The target is a Nudix hydrolase domain-containing protein.

Target sequence: MIERFPLLFAPKRWDWAGVDGRFSVENPPAELVTKVHLVGFDGDRIVLCRDARPVWFLPGGSREPDESLTECAARELLEEAGAVLRGPLYVVGAHTCLSDRPGPYRPHHPHPEQAWLWCFADVAVEAAPLNPPGAEQVVEVRAVELAEARQLLLSDGAWFPELVELAVELRTAGTAPLL

Starting binder: RRFNEDRGKDDDKKKKKEPSSDDEDILYFLQLLLIIFKLIIKNKDNPRIYKILKSLLKRVLKRLGNFIKKLQ

In silico complex, binder last:
């Protein structure tokens, strides 16, 4: 698996968050999960969001206090993609992140370890993105075939095409849901 | 929210954008409530989707209540 997805599994540094991360296909402990992102399948098409620069990206974001993983996924899909969950979440994997800061950058986050969860799920695009005020604005939502998703996601980073490829493989294999 | 390490930098960096006004936040809450109620009506016969939407509604109402407390 690592040999097939070298960019996905390569060690990563996110200076904006002060963390070093490693991708694993394991389901992390739910209490460590601070972010949830989705490969959303509207039928066999993958839901992508675009900003004005343009950058194409997968919907998701930070977990709110006392928010379940499903609640976080549902909220982020609605806000960023105008989409609703049509089924359970399935784990693709997570970045296990280790902070070099003295404390958590949000009061409700675990520290120094946190997990940034990737899921796939069936979704349906039903509205325009809601674009919360003060947040980065989504200007287009598109459901596209895998080949196009891989091409468009290069605008966000070289490992995202590998992430989506893995999600499609897991979906085709019929993995068990997160719960 | 995006993973991209080379843009905007993080959720904390987004907070450096000009803050929304109270009017913009109120309008956002109204839009969010409207779409959630429409989706509840559309999906009332699907128990899984309905349960998720009810949970979202409860969370939005709690956030709105907290926002209203701060309007003093």
């Amino acid at each position: 698996m690592i040999e097939r997805f070298p960019l996905l599994f390569a060690p990563k540094r996110w200076d904006w968050a002060g963390v070093d991360g490693r991708f694993s296909v394991e389901n992390p402990p739910a209490e460590l999960v601070t972010k949830v992102h989705l490969v959303g399948f509207d039928g066999d098409r993958i839901v992508l969001c675009r900003d004005a620069r343009p950058v194409w990206f997968l919907p998701g974001g930070s977990r709110e206090p006392d928010e379940s993983l499903t609640e976080c996924a549902a909220r982020e899909l609605l806000e960023e993609a105008g989409a609703v969950l049509r089924g359970p979440l399935y784990v693709v994997g997570a970045h296990t992140c280790l902070s070099d800061r003295p404390g958590p950058y949000r009061p409700h986050h675990p520290h120094p370890e946190q997990a940034w969860l990737w899921c796939f799920a069936d979704v349906a695009v039903e509205a325009a993105p809601l674009n919360p005020p003060g947040a980065e604005q989504v200007v287009e939502v598109r459901a596209v075939e895998l080949a196009e998703a891989r091409q468009l996601l290069l605008s966000d980073g070289a490992w995202f095409p590998e992430l989506v490829e893995l999600a499609v493989e897991l979906r085709t294999a019929g993995t068990a849901p997160l719960l | 929210r995006r993973f991209n390490e080379d843009r905007g930098k993080d959720d904390d960096k987004k907070k450096k954008k000009e803050p929304s006004s109270d009017d913009e936040d109120i309008l956002y809450f109204l839009q969010l409530l409207l779409i959630i109620f429409k989706l509840i009506i559309k999906n009332k016969d699907n128990p899984r989707i309905y349960k998720i939407l009810k949970s979202l509604l409860k969370r939005v109402l709690k956030r709105l209540g907290n926002f209203i407390k701060k309007l003093q």

Every structure here is a computed model, and every verdict on binding is a prediction rather than a measurement.

## Candidate 1

F3Y/K9R/D11P/I35F was predicted to bind more weakly than the starting design. In the binder's N-terminal loop, F3 had sat among the target's W14, H37, W116, W118, W159 and F160. Tyrosine kept only W159 and F160, perhaps because its hydroxyl suited that aromatic pocket poorly. D11P also removed a salt bridge to the target's R106, while F35 in helix 1 added packing on the target's L78. The starting sequence remained the working design.

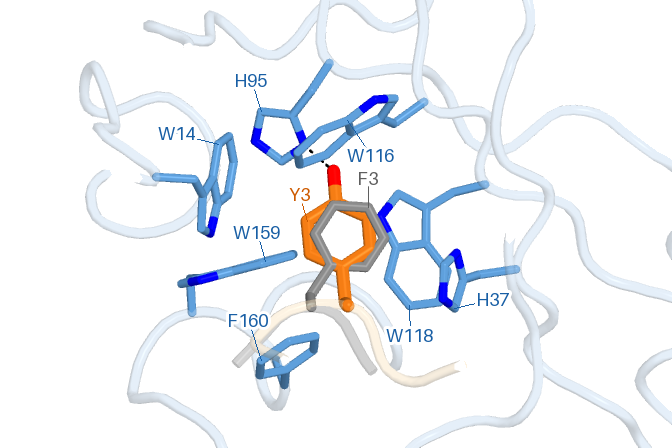
F3Y, with the old side chain gray, the new one orange and target residues, including W14, W116, W159 and F160, blue. Only one of the repeated predictions is pictured each time, with dashes for its possible hydrogen bonds; the description keeps to bonds found in a majority of the models.

## Candidate 2

R1M/D12R/K15D/R48Y gave a predicted gain and became the working design. The pose shifted, and where R1 had bonded only through its backbone, methionine also packed against the target's W16, K35, H37 and G61. Unlike the lysine it replaced, D15 engaged the target, hydrogen bonding to S62 and Y105. In helix 2, Y48 kept the packing on the target's G87 and P88, extended it to R86 and bonded to the G87 backbone. Together these presumably outweighed D12's lost salt bridge to the target's R106.

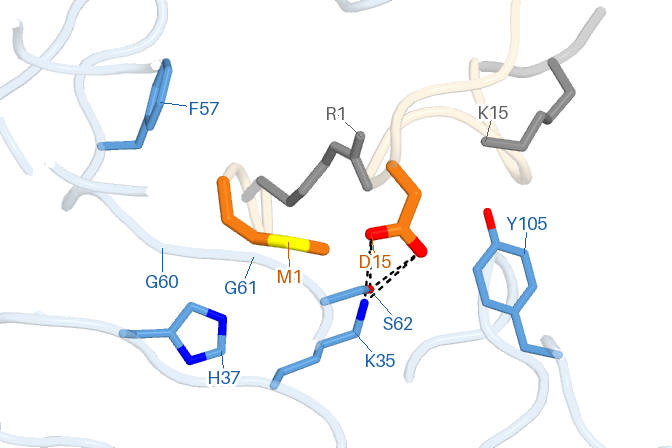
R1M and K15D with the target's K35, H37, G61, S62 and Y105.

## Candidate 3

With I36V/I49Y/R59Y, the modelled interface deteriorated sharply. R59 in helix 2 had formed salt bridges with the target's E67 and E71 and hydrogen bonds to the backbone of P65 and D66. Tyrosine held none of these, making the loss of a positive charge on this acidic patch the likeliest cause. Y49 also moved from the target's R86 to L78 and V84, and V36 lost a marginal contact with L78.

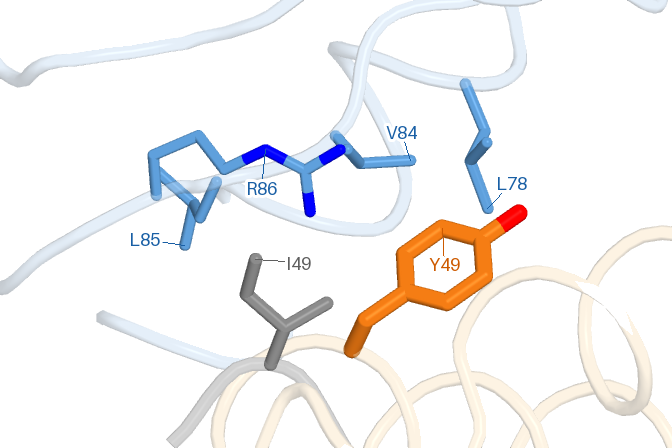
I49Y beside the target's L78, V84, L85 and R86.

## Candidate 4

M1R/N43A/R59H/R63F came out as a predicted loss. In a shifted pose, the restored R1 kept a backbone bond to the target's E80 but none of methionine's packing. H59, shorter than arginine and mostly uncharged, rested on the target's E67 without forming salt bridges. Positions 43 and 63 had contributed little contact, so the other mutations were the more plausible culprits.

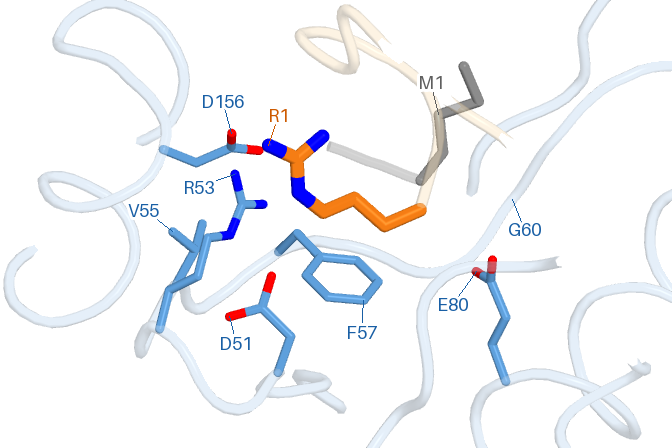
M1R with the target's D51, F57, G60, E80 and D156.

## Candidate 5

S55D/L56K was predicted to bind far more weakly, and the binder could no longer be placed reliably. In the working design, these helix 2 residues met a target helix, S55 hydrogen bonding to E71 and L56 packing on A74 and R75. Aspartate would face a glutamate and lysine an arginine, so repulsion between like charges was a reasonable explanation for either mutation.

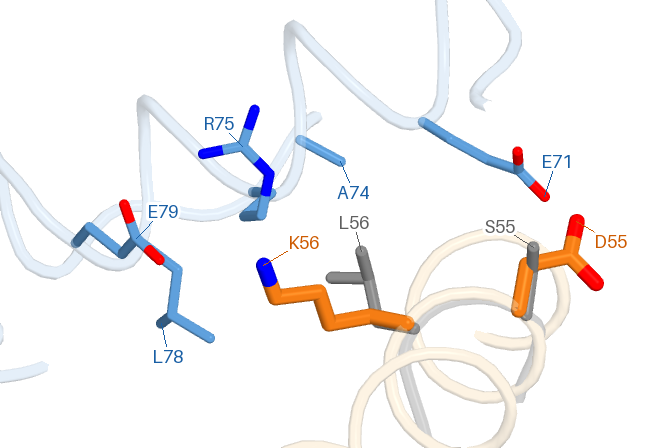
L56K and S55D laid onto the earlier pose, near the target's E71, A74 and R75.

## Candidate 6

The model predicted weaker binding for F3V/Y28H. Valine, probably too short for the aromatic pocket, held none of F3's contacts, and in the shifted pose the binder's M1 also came away from the target's W16, K35 and H37. In helix 1, H28 still lay on the target's P132 and P133 but lacked tyrosine's packing on L130 and its hydrogen bond to E79.

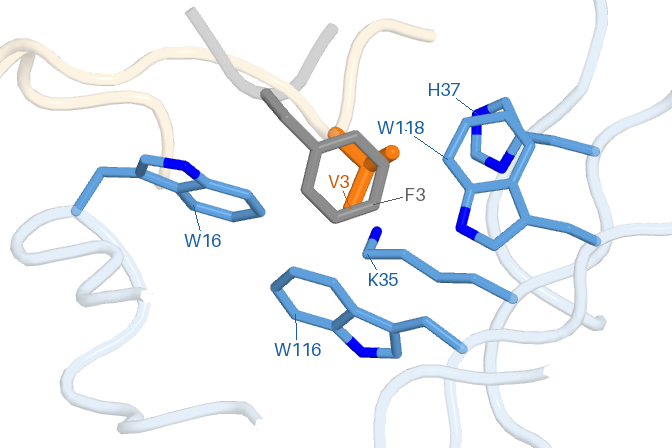
F3V, with the old binder laid onto the new pose, near the target's W16, H37, W116 and W118.

## Candidate 7

F3M/I49V improved the modelled interface, and both mutations were carried forward. Methionine packed on the target's W14, W116, W118 and F160, kept the backbone bond to D156 and added one to W14. It touched less of the pocket than phenylalanine, but a long, flexible, nonpolar side chain may have allowed a better backbone position. V49 kept isoleucine's contact with the target's R86 and also reached V84. Either mutation could have supplied the gain.

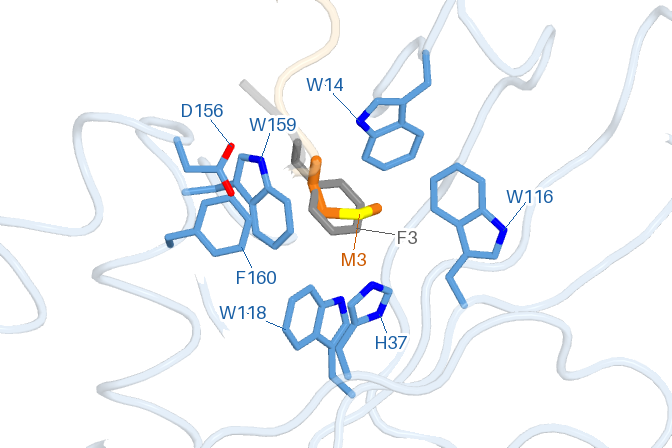
F3M among the target's W14, W116, W118, D156 and F160.

## Candidate 8

R7Q/R12E left predicted binding about the same and was not kept. R7, in the binder's loop, had packed on the target's V55 and paired with D156, but it also sat near the positive R53. Glutamine gave up attraction and repulsion alike, which may have cancelled. Position 12 made no lasting contact with either charge.

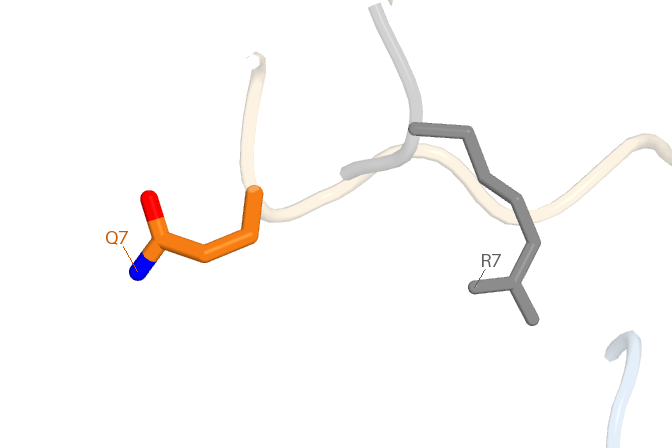
R7Q, with the old binder laid onto the new pose and no target residue close enough to be drawn.

## Candidate 9

A predicted loss followed from K9R/R12Y/L39F. Neither new loop residue engaged the target. In helix 1, F39 kept leucine's packing on the target's V84 and E126 and added L78, but the binder's I36 lost L78 and its N43 lost a hydrogen bond to E126. The ring may have displaced its neighbours, though the contacts did not settle the cause.

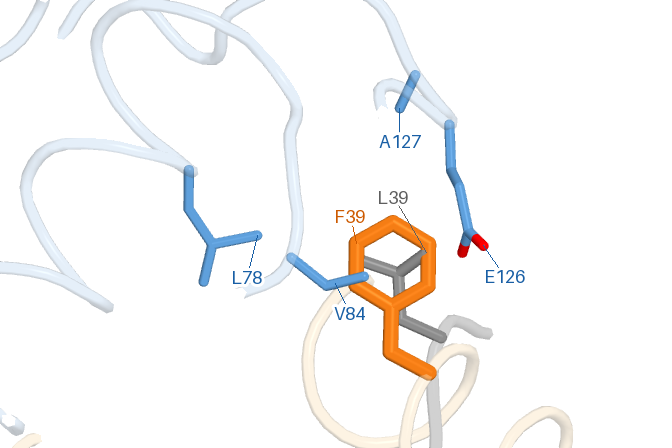
L39F against the target's L78, V84, E126 and A127.

## Candidate 10

Y28V/L39H/L56Y produced a large predicted loss, with no trustworthy model of the complex. All three positions had packed against the target: Y28 on L130, P132 and P133, L39 on V84 and E126, and L56 on A74 and R75. Valine would remove a broad ring, histidine would introduce polarity and tyrosine would add bulk between helices. Any of these might have unseated the binder.

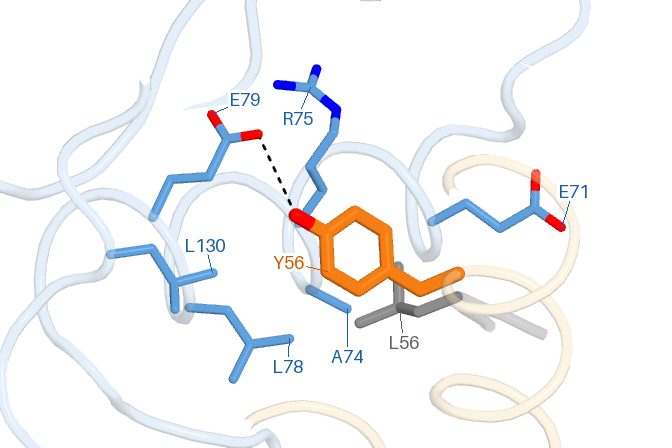
L56Y near the target's E71, A74, R75 and L78.

## Candidate 11

R2P/Y28F/N43Y was predicted to bind more tightly and took over as the working design. Proline kept packing on the target's F57 and E136, giving up arginine's salt bridges to D51 and E136 but escaping the like charge of R53. It may also have stiffened the loop. F28 covered the target's L130, P132 and P133 just as tyrosine had, suggesting the hydroxyl was dispensable. In helix 1, N43 had only hydrogen bonded to the target's E126, whereas Y43 bonded to both E126 and R86 and packed on V84 and E126.

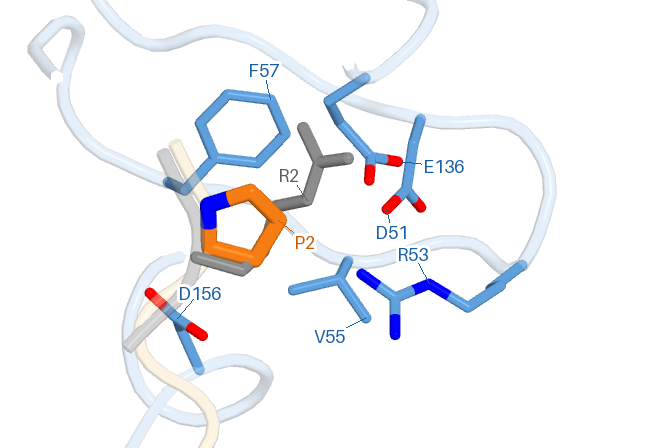
R2P with the target's D51, R53, F57 and E136.

## Candidate 12

For K16W/E24L/V49W/I52F, predicted binding fell steeply and no dependable pose emerged. K16 and E24 had been largely clear of the target, but in helix 2, V49 had packed on the target's R86 and I52 on T70 and L85. Large rings at these close contacts probably crowded the interface, consistent with the loss that accompanied Y49 earlier.

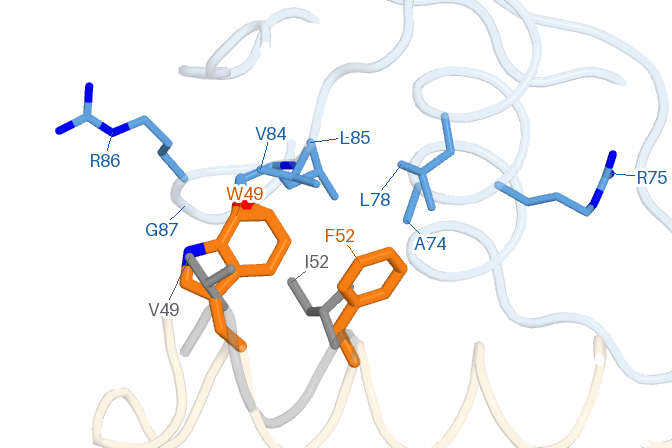
I52F and V49W near the target's A74, L78, V84, L85 and R86.

## Candidate 13

The modelled interface deteriorated with G8N/I52Y. Position 8 stayed off the target, while Y52 kept the target's T70 but lost L85. The binder's I35 and I36 also left the target's L78, and R59 stopped packing on E71, as though the larger side chain had propped the helices away from the surface.

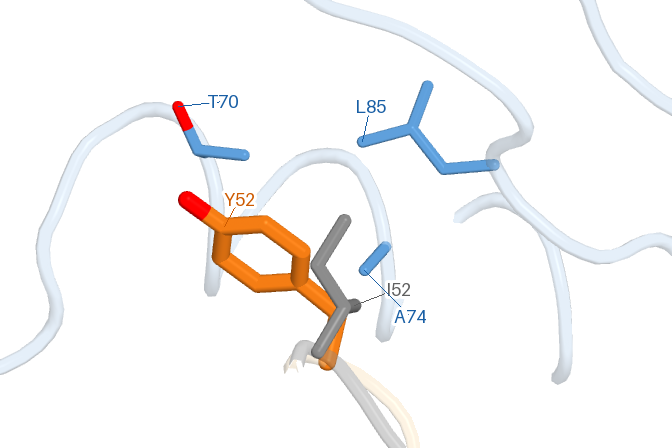
I52Y beside the target's T70, A74 and L85.

## Candidate 14

I35V/N46D/P47Q made no clear difference to predicted binding, so the working design stood. Valine only grazed the target's L78, A127 and L130, where isoleucine had packed. D46, between the binder's helices, gained a salt bridge to the target's R86, while Y43 lost its hydrogen bond to that arginine. Q47 made no lasting contact. The gains and losses may simply have balanced.

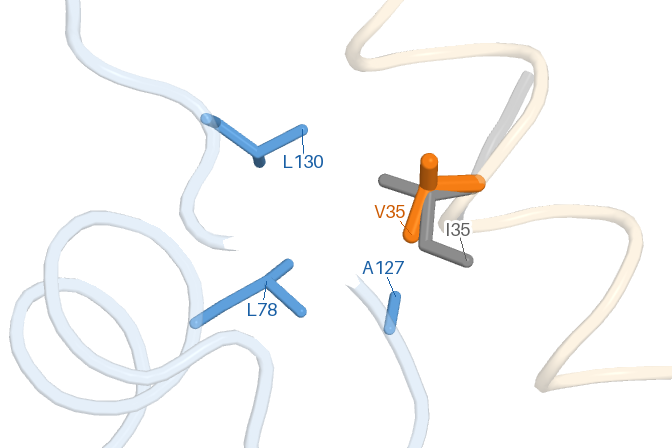
I35V facing the target's L78, A127 and L130.

## Candidate 15

Predicted binding was essentially unchanged by M1I/D15N/D25K/L56S, which was set aside. I1 lost all of methionine's contacts, N15 lost the hydrogen bond to the target's Y105, and S56 merely brushed A74. Position 25 stayed at the fringe of the target's P133. The contacts did not explain this tolerance, which cautioned against treating M1, D15 or L56 as indispensable.

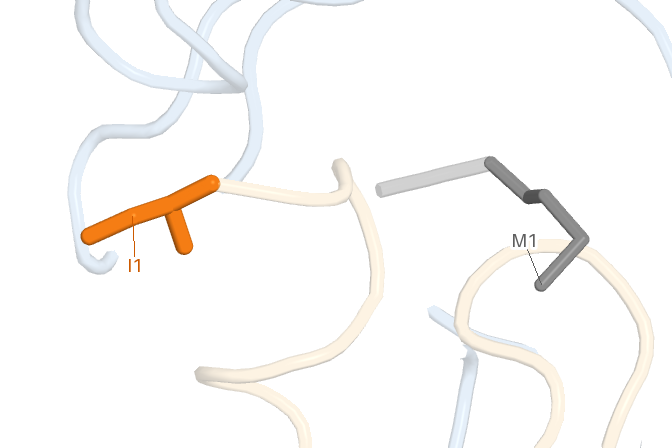
M1I, with the old binder laid onto the new pose and no target residue near enough to show.

## Candidate 16

M1Q/K13A/R59F/R63F was predicted to bind more weakly. Glutamine preserved methionine's backbone bonds and some packing, and hydrogen bonded to the target's K35. Position 13 remained out of contact. The clearer change lay in helix 2, where F59 packed on the target's E64 and E67 but could not replace the salt bridges to E64, E67 and E71, and F63 lost another to E64. Removing these charges probably drove the loss.

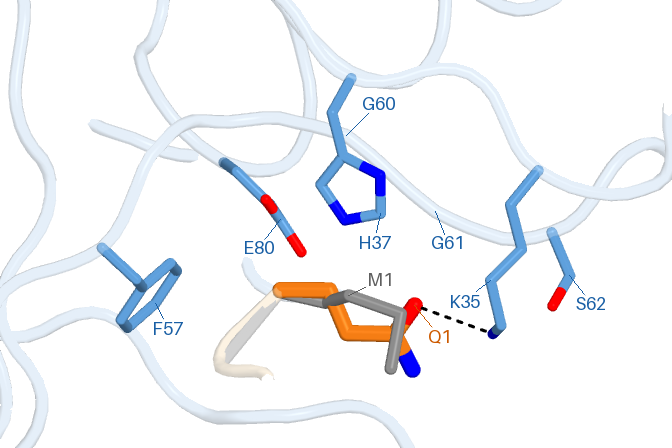
M1Q with the target's K35, H37, G60, G61 and E80.

## The final design

Candidate 11 was the best overall, carrying R1M/R2P/F3M/D12R/K15D/Y28F/N43Y/R48Y/I49V. Its interface was modelled with confidence, and it was predicted to bind far more tightly than the starting design.

Final sequence: MPMNEDRGKDDRKKDKKEPSSDDEDILFFLQLLLIIFKLIIKYKDNPYVYKILKSLLKRVLKRLGNFIKKLQ

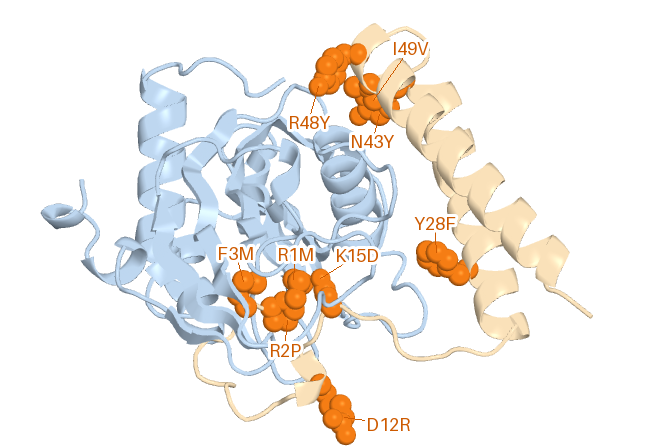
The whole final complex, with the target pale blue, the binder pale orange and side chains that differ from the start as orange spheres.

## What the target wants

Because mutations always came in groups, preferences at single positions remain inferences. In the binder's N-terminal loop, the predictions favored a long nonpolar side chain at position 3 for the target's tryptophan-rich pocket, with methionine or phenylalanine faring better than tyrosine or valine. M1 and P2 accompanied gains, although the packing at position 1 could be lost without a clear predicted cost.

Along helix 1, they favored phenylalanine or tyrosine at 28 over the target's L130, P132 and P133, aliphatic residues at 35 and 39, and tyrosine at 43 to bridge the target's R86 and E126. Along helix 2, they favored tyrosine at 48, compact aliphatic residues at 49 and 52, and above all arginine at 59 against the target's acidic E64, E67 and E71. Every candidate that replaced R59 was a predicted loss.

The predictions argued against rings at binder positions 39, 49, 52 and 56, and against a negative charge at 55 together with a positive one at 56, opposite the target's E71 and R75.